Design review of a minibinder against a winged helix-turn-helix regulator

The binder covers a stretch of helical surface and the neighbouring strands and loop of its target, a winged helix-turn-helix transcriptional regulator from Mycobacteriales. All structures and binding effects described here come from computation, and none has been measured.

Target sequence: MERIGLRSPAQLSEVDGSICYCKCMSRRSYQQYCGLAESLDLLGERWTLLIVRDLLTGPKRYTDLHARLTGIGTGLLSERLRDLESAGVIQKAVLPPPAASTVYELTQSGEELRPMLFGLIRWGSKRLGEPGENQAIDAESFALALGARLESKLTGINGLFEFNVDGRPIRLHINDGRITVAASQTASPLATITTDTATLVALNAGTRSLSDALARGDIAGAGDPEAIGALITAFAE

Starting binder, 82 residues: GSLTPEQIALVEEALRDLETMENPESYDHLANDMLEPARIALAGGDDADDETRARVVREVQAMTADEQVAELRRLYEEAKAQ

Co-folded model of the target and the binder:
Amino acid sequence: MERIGLRSPAQLSEVDGSICYCKCMSRRSYQQYCGLAESLDLLGERWTLLIVRDLLTGPKRYTDLHARLTGIGTGLLSERLRDLESAGVIQKAVLPPPAASTVYELTQSGEELRPMLFGLIRWGSKRLGEPGENQAIDAESFALALGARLESKLTGINGLFEFNVDGRPIRLHINDGRITVAASQTASPLATITTDTATLVALNAGTRSLSDALARGDIAGAGDPEAIGALITAFAE
Amino acid sequence: GSLTPEQIALVEEALRDLETMENPESYDHLANDMLEPARIALAGGDDADDETRARVVREVQAMTADEQVAELRRLYEEAKAQ
């Protein structure tokens, strides 16, 4: 079997006779000396920022990414991952036992995109309507929303937290301000926060205050009072 | 273990893409990214112990991409026959 990748001759050009930066002049370059245009040459393809988004909550296997990116084809996901890896934004790693899996993770360069992705999440969240009446928030989506709102404000808080939303537990690690979805439930959480989706939506939209939700019992915390207090303080700011 | 119908469908889609994929780096990535989880699923999936999963990862990484695709096709045909 022969799998030679061929570039279209029409997309190649030669400058100065020696070489090509024709990838920059070929199909996905804006050809502008501008940091935003340069960023979009890499990140502006469909699915690419969603892949980076899904790595903000920790390393993922290929099949984890495919399952979350409903409708992406297997070949396209592979191509996007290769492009991001070639650009130094992500890397493959093999996790040691017990996880023992090949995963994709953000590099140090990829981590620099985190505040920008969170900015996009916050900006886009203002345009969300209410979720469907029966839409449950999955753990990864909750972690992203919480991270976009609070990660910069949670420095110094470390531990396992549980969020019971509509009676469904979501467990998150907070480590030095970073929020990831917990893969194990063997440890006791430092604190458990109990609430529902409607309260979370209203708090995120600013249509209810945290103090009102606490007073009405629509959100409650149990466990380490310092951890709960830190979350309340971070959220109120 | 066995492959679920969802896993079989995913492998089928990937094998079609691998047959027409022209970029060799993308081919190599897709071959590995599909074979490893298929082999882990057959070795017990979530119930496989740590040593079994680590062994599968090492065995898959020792294959060339062409060997990985051949093995993936073999696993697909066996799963489809059941």

The binder's first helix lies against target H66, T74 and G75. Its second helix runs past target Y62, S78, R82 and E85 to the strand residues K92, T102 and Y104, while its third reaches target V94 and the loop at P98. Each candidate is made from the best design so far, the incumbent, and compared with it.

Candidate 1. L30M alters a leucine in the binder's second helix that rests on target Y62, T74 and S78 and hydrogen-bonds to S78 through its backbone. The candidate comes out behind in the prediction and is dropped. Methionine still touches T74 and S78 but loses Y62 and the hydrogen bond. With these neighbours, the flexible chain may sit less snugly than branched leucine.

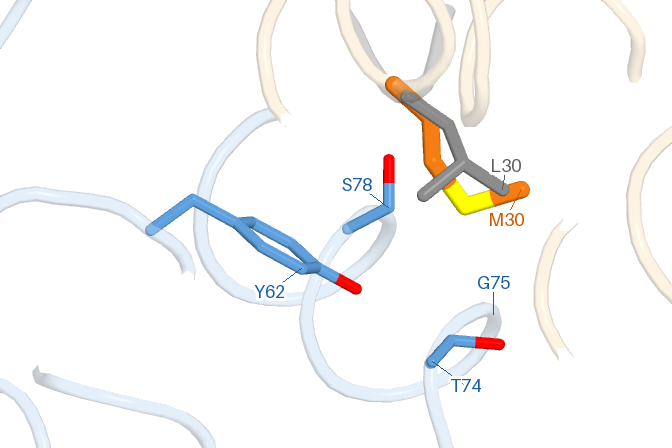
L30M beside target Y62, T74, G75 and S78, with the old side chain gray, the new one orange and target residues blue. Only one of the repeated predictions is pictured each time, with dashes for its possible hydrogen bonds; only those that persist from model to model count as bonds in the text.

Candidate 2. E22F puts an aromatic ring on a binder loop, where the glutamate has no lasting contact with the target. The replacement is predicted to be harmless but brings no gain, so the incumbent stays. Phenylalanine only brushes target G5, L6 and R7, and binder Y27 picks up R7. The ring probably buries too little surface to matter.

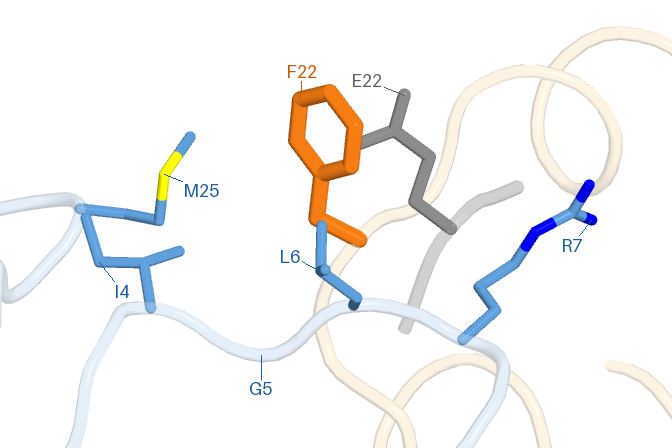
E22F with target I4, G5, L6, R7 and M25.

Candidate 3. E25D and D33F both fall in the second helix. Binder E25 leans on target R82, while D33 touches target Y62 and Y104, hydrogen-bonds to Y104 and forms a salt bridge with K92. The pair scores far below the incumbent and is discarded. No reliable pose emerges, so there are no new contacts to read. A large ring may crowd the space around position 33, but this candidate cannot separate the two replacements.

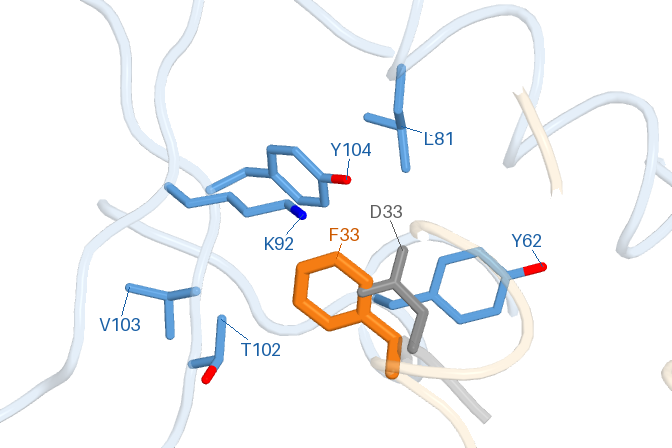
D33F with target Y62, L81, K92, T102, V103 and Y104.

Candidate 4. D17N removes the charge from a first-helix aspartate that hydrogen-bonds to target T74 and to the backbone of G75, against which it also sits. A weaker binder is expected, and the aspartate stays. Asparagine keeps only the bond to T74, and binder L30 slips off target Y62. Target G75 lies at the start of a helix, where exposed backbone NH groups commonly favor a carboxylate, so a neutral amide is probably a poorer partner.

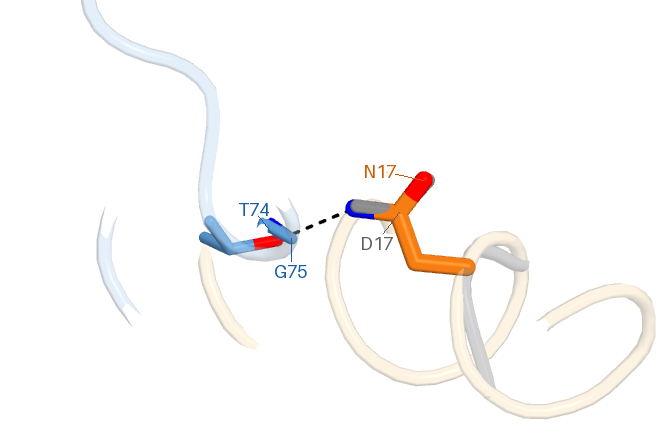
D17N with target T74 and G75, the old binder laid onto the new pose.

Candidate 5. E13R and D17L replace two acids in the first helix. Binder E13 touches target T74 and hydrogen-bonds to its backbone, and D17 bonds to T74 and G75. The prediction puts this candidate far behind, and it is set aside. It has no dependable pose. Neither side chain can accept hydrogen bonds as a carboxylate does, which plausibly undoes this anchor, although the share of each replacement is unknown.

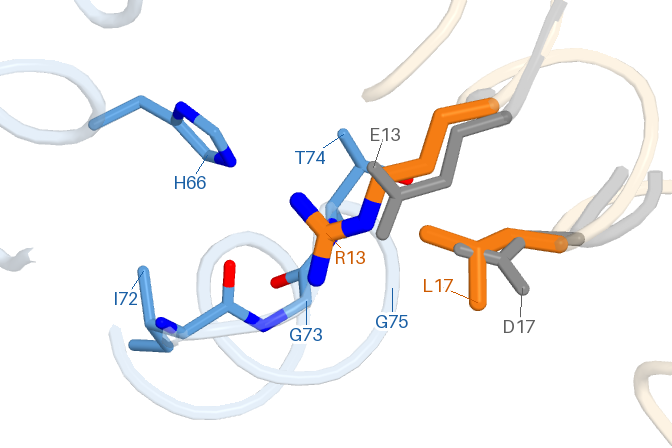
E13R and D17L with target H66, I72, G73, T74 and G75, the variant laid onto the earlier design's pose.

Candidate 6. D33M and D50M exchange two aspartates for methionines. Binder D33 contacts target Y62, K92 and Y104, and D50, in the third helix, rests on target P98. Together they are predicted to be very harmful, and neither is kept. M33 touches Y62, T102 and Y104 but lacks the salt bridge and hydrogen bond, while M50 lies on P97 and P98. Binder H29 also gains contacts with target S78, L81 and Y104. A long nonpolar chain may suit position 33 poorly, though D50M could contribute to the loss.

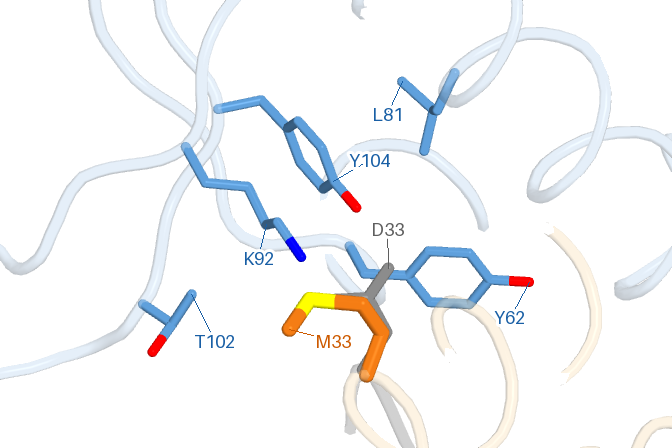
D33M with target Y62, L81, K92, T102 and Y104.

Candidate 7. P24Q replaces a proline at the start of the second helix that makes no regular contact with the target. The candidate scores level with the incumbent, which remains. Glutamine finds no partner either. Binder N23 gains a hydrogen bond to target R82 while L30 loses its bond to target S78, shifts that may offset each other.

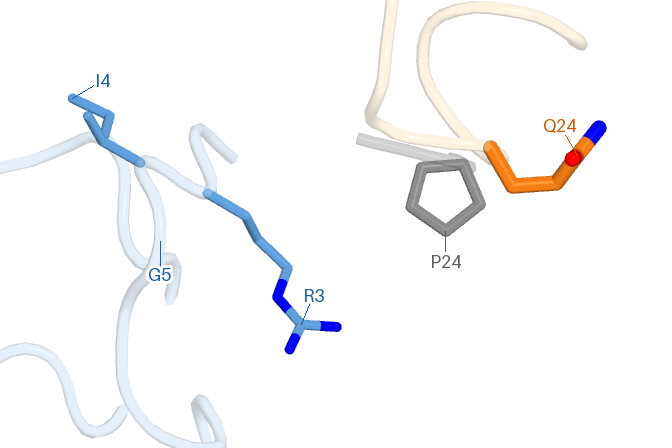
P24Q with target R3, I4 and G5.

Candidate 8. E19N changes a first-helix residue with no stable target contact, and L30E puts an acid in place of the leucine on target Y62, T74 and S78. This is expected to be a much weaker binder and goes no further. Its placement on the target is uncertain. The likelier cause is the cost of burying a charge against Y62 and T74, but E19N is not tested separately.

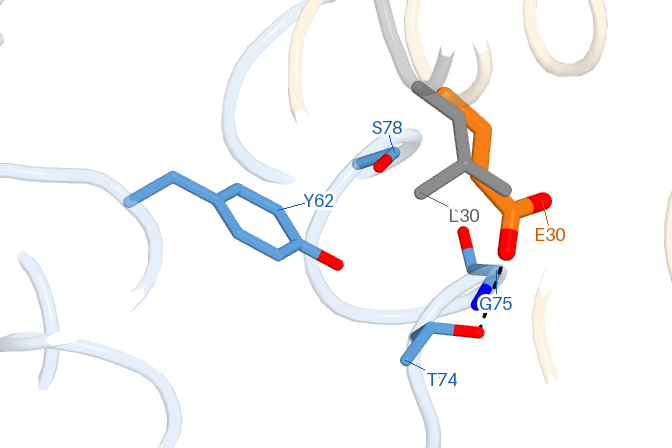
L30E with target Y62, T74, G75 and S78.

Candidate 9. M21W enlarges a binder loop residue that lies on target G75, and P24N replaces the proline that has no steady partner. The candidate scores below the incumbent and is not kept. Tryptophan still reaches only G75, and asparagine grazes target L6 and R7. The extra bulk finds no additional partner, but the contacts do not explain the decline or assign it to either replacement.

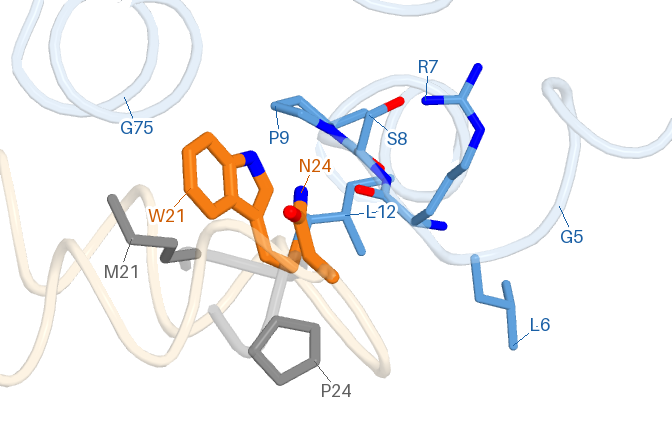
M21W and P24N with target G5, L6, R7, S8, P9, L12 and G75.

Candidate 10. E22D shortens the loop glutamate, which has no persistent contact with the target. The prediction is essentially unchanged, as is the incumbent. Aspartate also stays clear of the target, although binder H29 now touches target K92. Since an aromatic ring and a shorter acid are both tolerated, position 22 seems to lie outside the working interface.

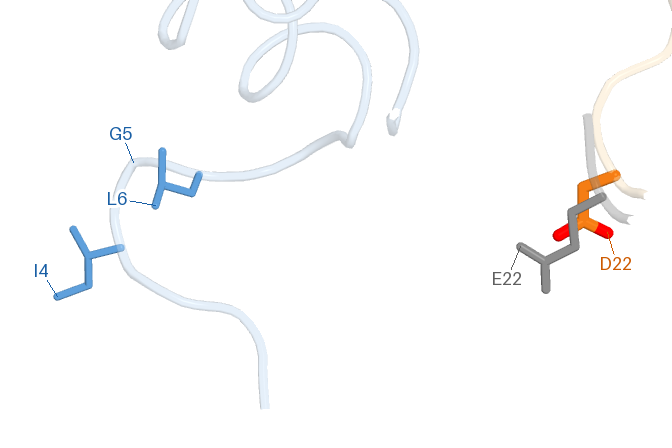
E22D with target I4, G5 and L6.

Candidate 11. R53E and A54F are neighbours in the third helix. Binder R53 hydrogen-bonds to the backbone of target P98, and A54 just skims target A100. The pair comes out far behind in the prediction and is dropped. E53 loses the bond and only brushes P98, A99 and A100, while F54 settles against target V94. That new hydrophobic contact evidently does not cover the costs, which may include the lost bond and crowding by the ring.

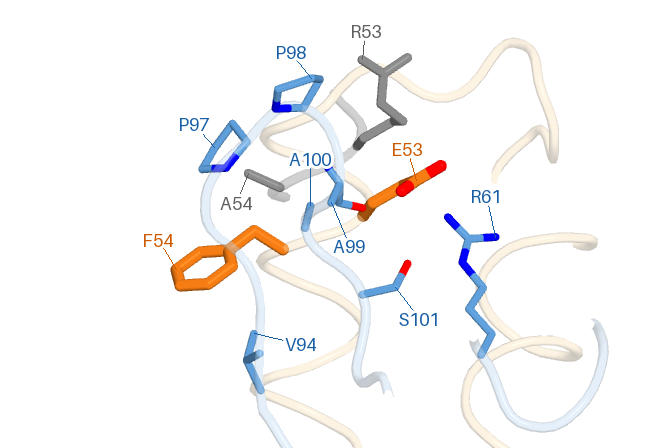
R53E and A54F with target R61, V94, P97, P98, A99, A100 and S101.

Candidate 12. R53E alone replaces the arginine that bonds to the backbone of target P98. It is predicted to be harmful, though less so than the preceding pair, and arginine stays. Glutamate makes only glancing contact with target P98 through S101, and binder V57 loses target V94. A carboxylate cannot donate a hydrogen bond to a backbone carbonyl, which probably loosens this end. The comparison suggests that A54F adds a penalty when E53 is present.

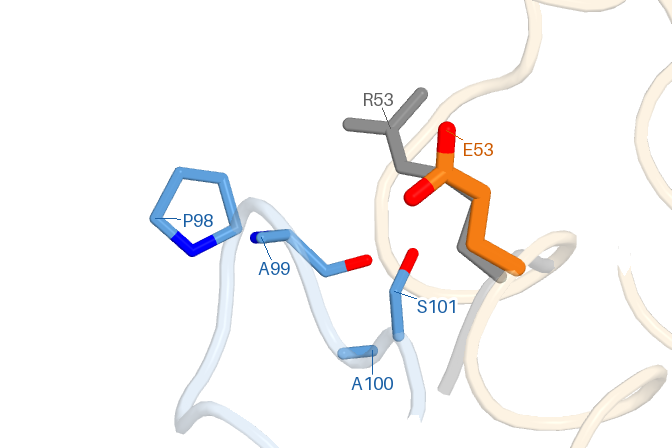
R53E with target P98, A99, A100 and S101.

Candidate 13. D50K reverses the charge of the binder residue resting on target P98. It scores about even with the incumbent and is not adopted. Lysine lies along both P97 and P98, which suggests that these prolines are indifferent to the sign of the charge. Binder L30 loses target Y62 here too, so that loss alone need not lower the prediction.

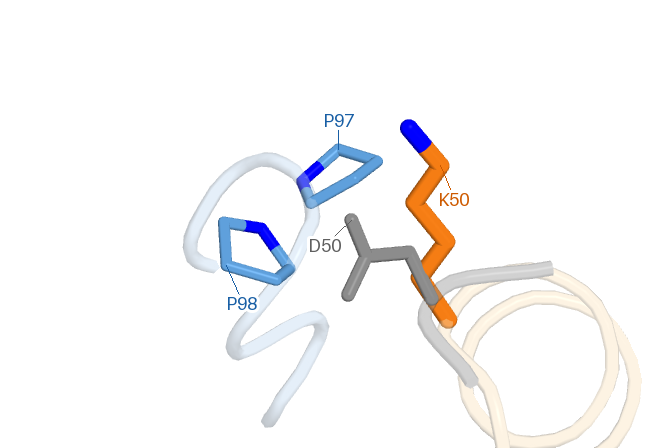
D50K with target P97 and P98.

Candidate 14. L30M and D33G alter the leucine on target Y62, T74 and S78 and remove the side chain that contacts target Y62, K92 and Y104. The candidate comes out ahead in the prediction and becomes the incumbent, carrying both replacements forward. M30 holds Y62, T74 and the backbone bond to S78, while G33 only grazes Y62 and T63. Binder H29 now sits against target S78 and L81 and hydrogen-bonds to Y104. Binder A14, S26 and P37 lose contacts with target T74, R82 and T63, respectively. Glycine may make room for the helix to settle differently. L30M alone scores below the starting design, so D33G appears to make the difference, but it is never tried by itself.

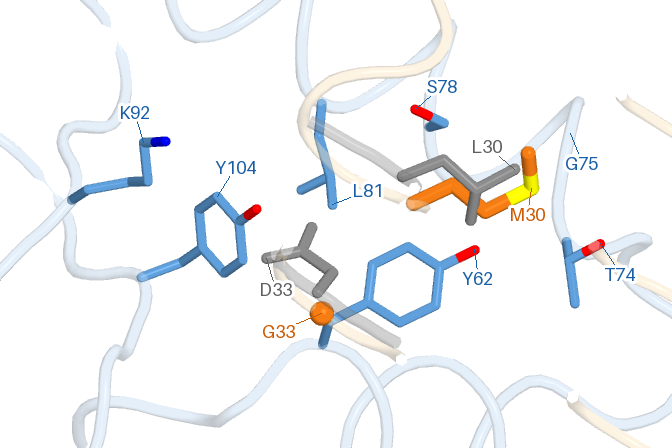
L30M and D33G with target Y62, T74, G75, S78, L81, K92 and Y104.

Candidate 15. E25A trims a glutamate that now only brushes target R82, and G33M restores a side chain where glycine skims target Y62 and T63. A much weaker binder is expected, and the incumbent stands. No trustworthy pose is found. Every candidate with a large residue at position 33 falls far behind, which points to crowding, although each also carries a second replacement.

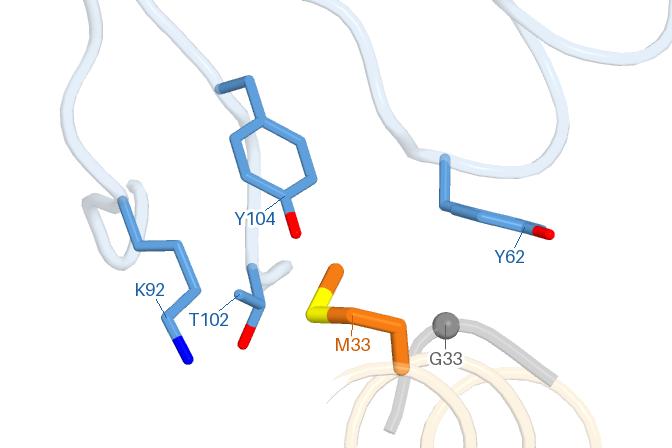
G33M with target Y62, K92, T102 and Y104.

Candidate 16. E25D shortens the same binder glutamate, which is in light contact with target R82. The replacement is predicted to be harmless, with no clear benefit, and E25 is retained. Aspartate lies against R82 and forms a salt bridge, which may be too exposed to water to add much. This makes D33F the likelier cause of the drop in candidate 3, though the surrounding sequence differs.

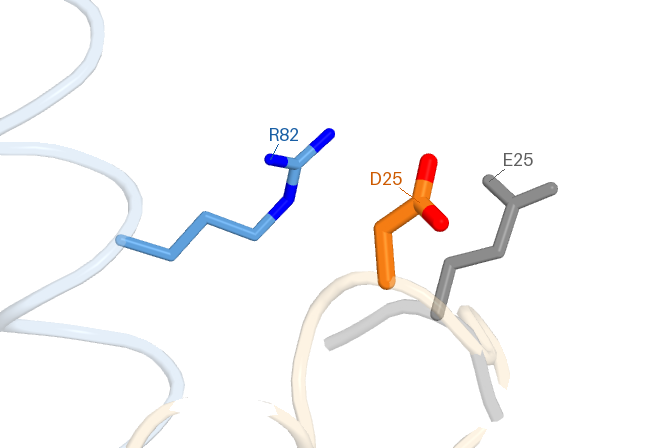
E25D with target R82.

Candidate 17. M34L changes a second-helix methionine that rests on target Y62 and T74. It is predicted to be helpful and joins the incumbent. Leucine touches only Y62, and binder L10 loses a contact with T74, so the contacts do not explain the gain. The less flexible leucine may pay a smaller cost to settle against the tyrosine ring.

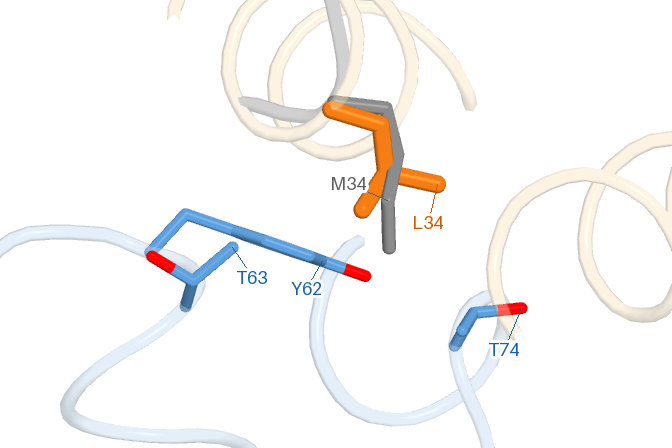
M34L with target Y62, T63 and T74.

The best design overall is candidate 17, which carries L30M, D33G and M34L. It scores far above the starting design, and its predicted interface is a confident one.

Final binder: GSLTPEQIALVEEALRDLETMENPESYDHMANGLLEPARIALAGGDDADDETRARVVREVQAMTADEQVAELRRLYEEAKAQ

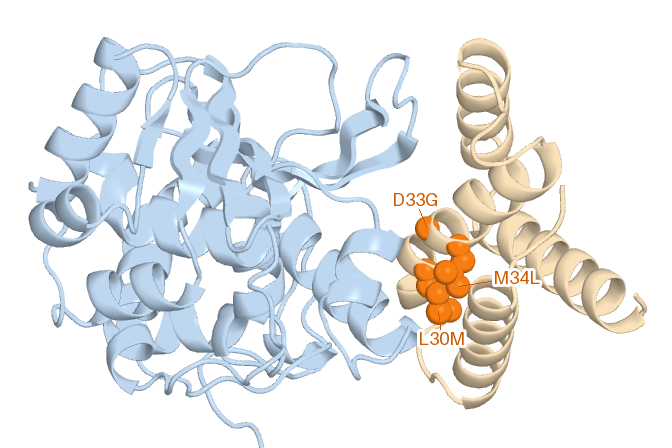
The whole final complex, with the target pale blue, the binder pale orange and side chains that differ from the start shown as orange spheres.

Against this target, the predictions favor a hydrophobic centre with polar anchors around it. Binder M30 and L34 cover target Y62, with methionine at 30 favored only alongside glycine at 33. Binder E13 and D17 supply carboxylates to target T74 and G75, and even asparagine at 17 is a step back. In the final model, binder H29 fits among target S78, L81, R82 and K92 and hydrogen-bonds to E85 and Y104, while binder E36 and Q61 bond to target T102. These three binder positions are never varied, so their importance is inferred from the structure alone.

At the edges, either acid at binder 25 can pair with target R82, and positions 22, 24 and 50 tolerate some change without gain. Arginine is preferred to glutamate at 53, although its bond to target P98 is absent from the final model. The predictions argue against losing the acid at 17 and, on the evidence of paired replacements, against a charge at 30 or bulk at 33 and 54. Above all, they favor a second helix with room at position 33, even at the price of a salt bridge to target K92.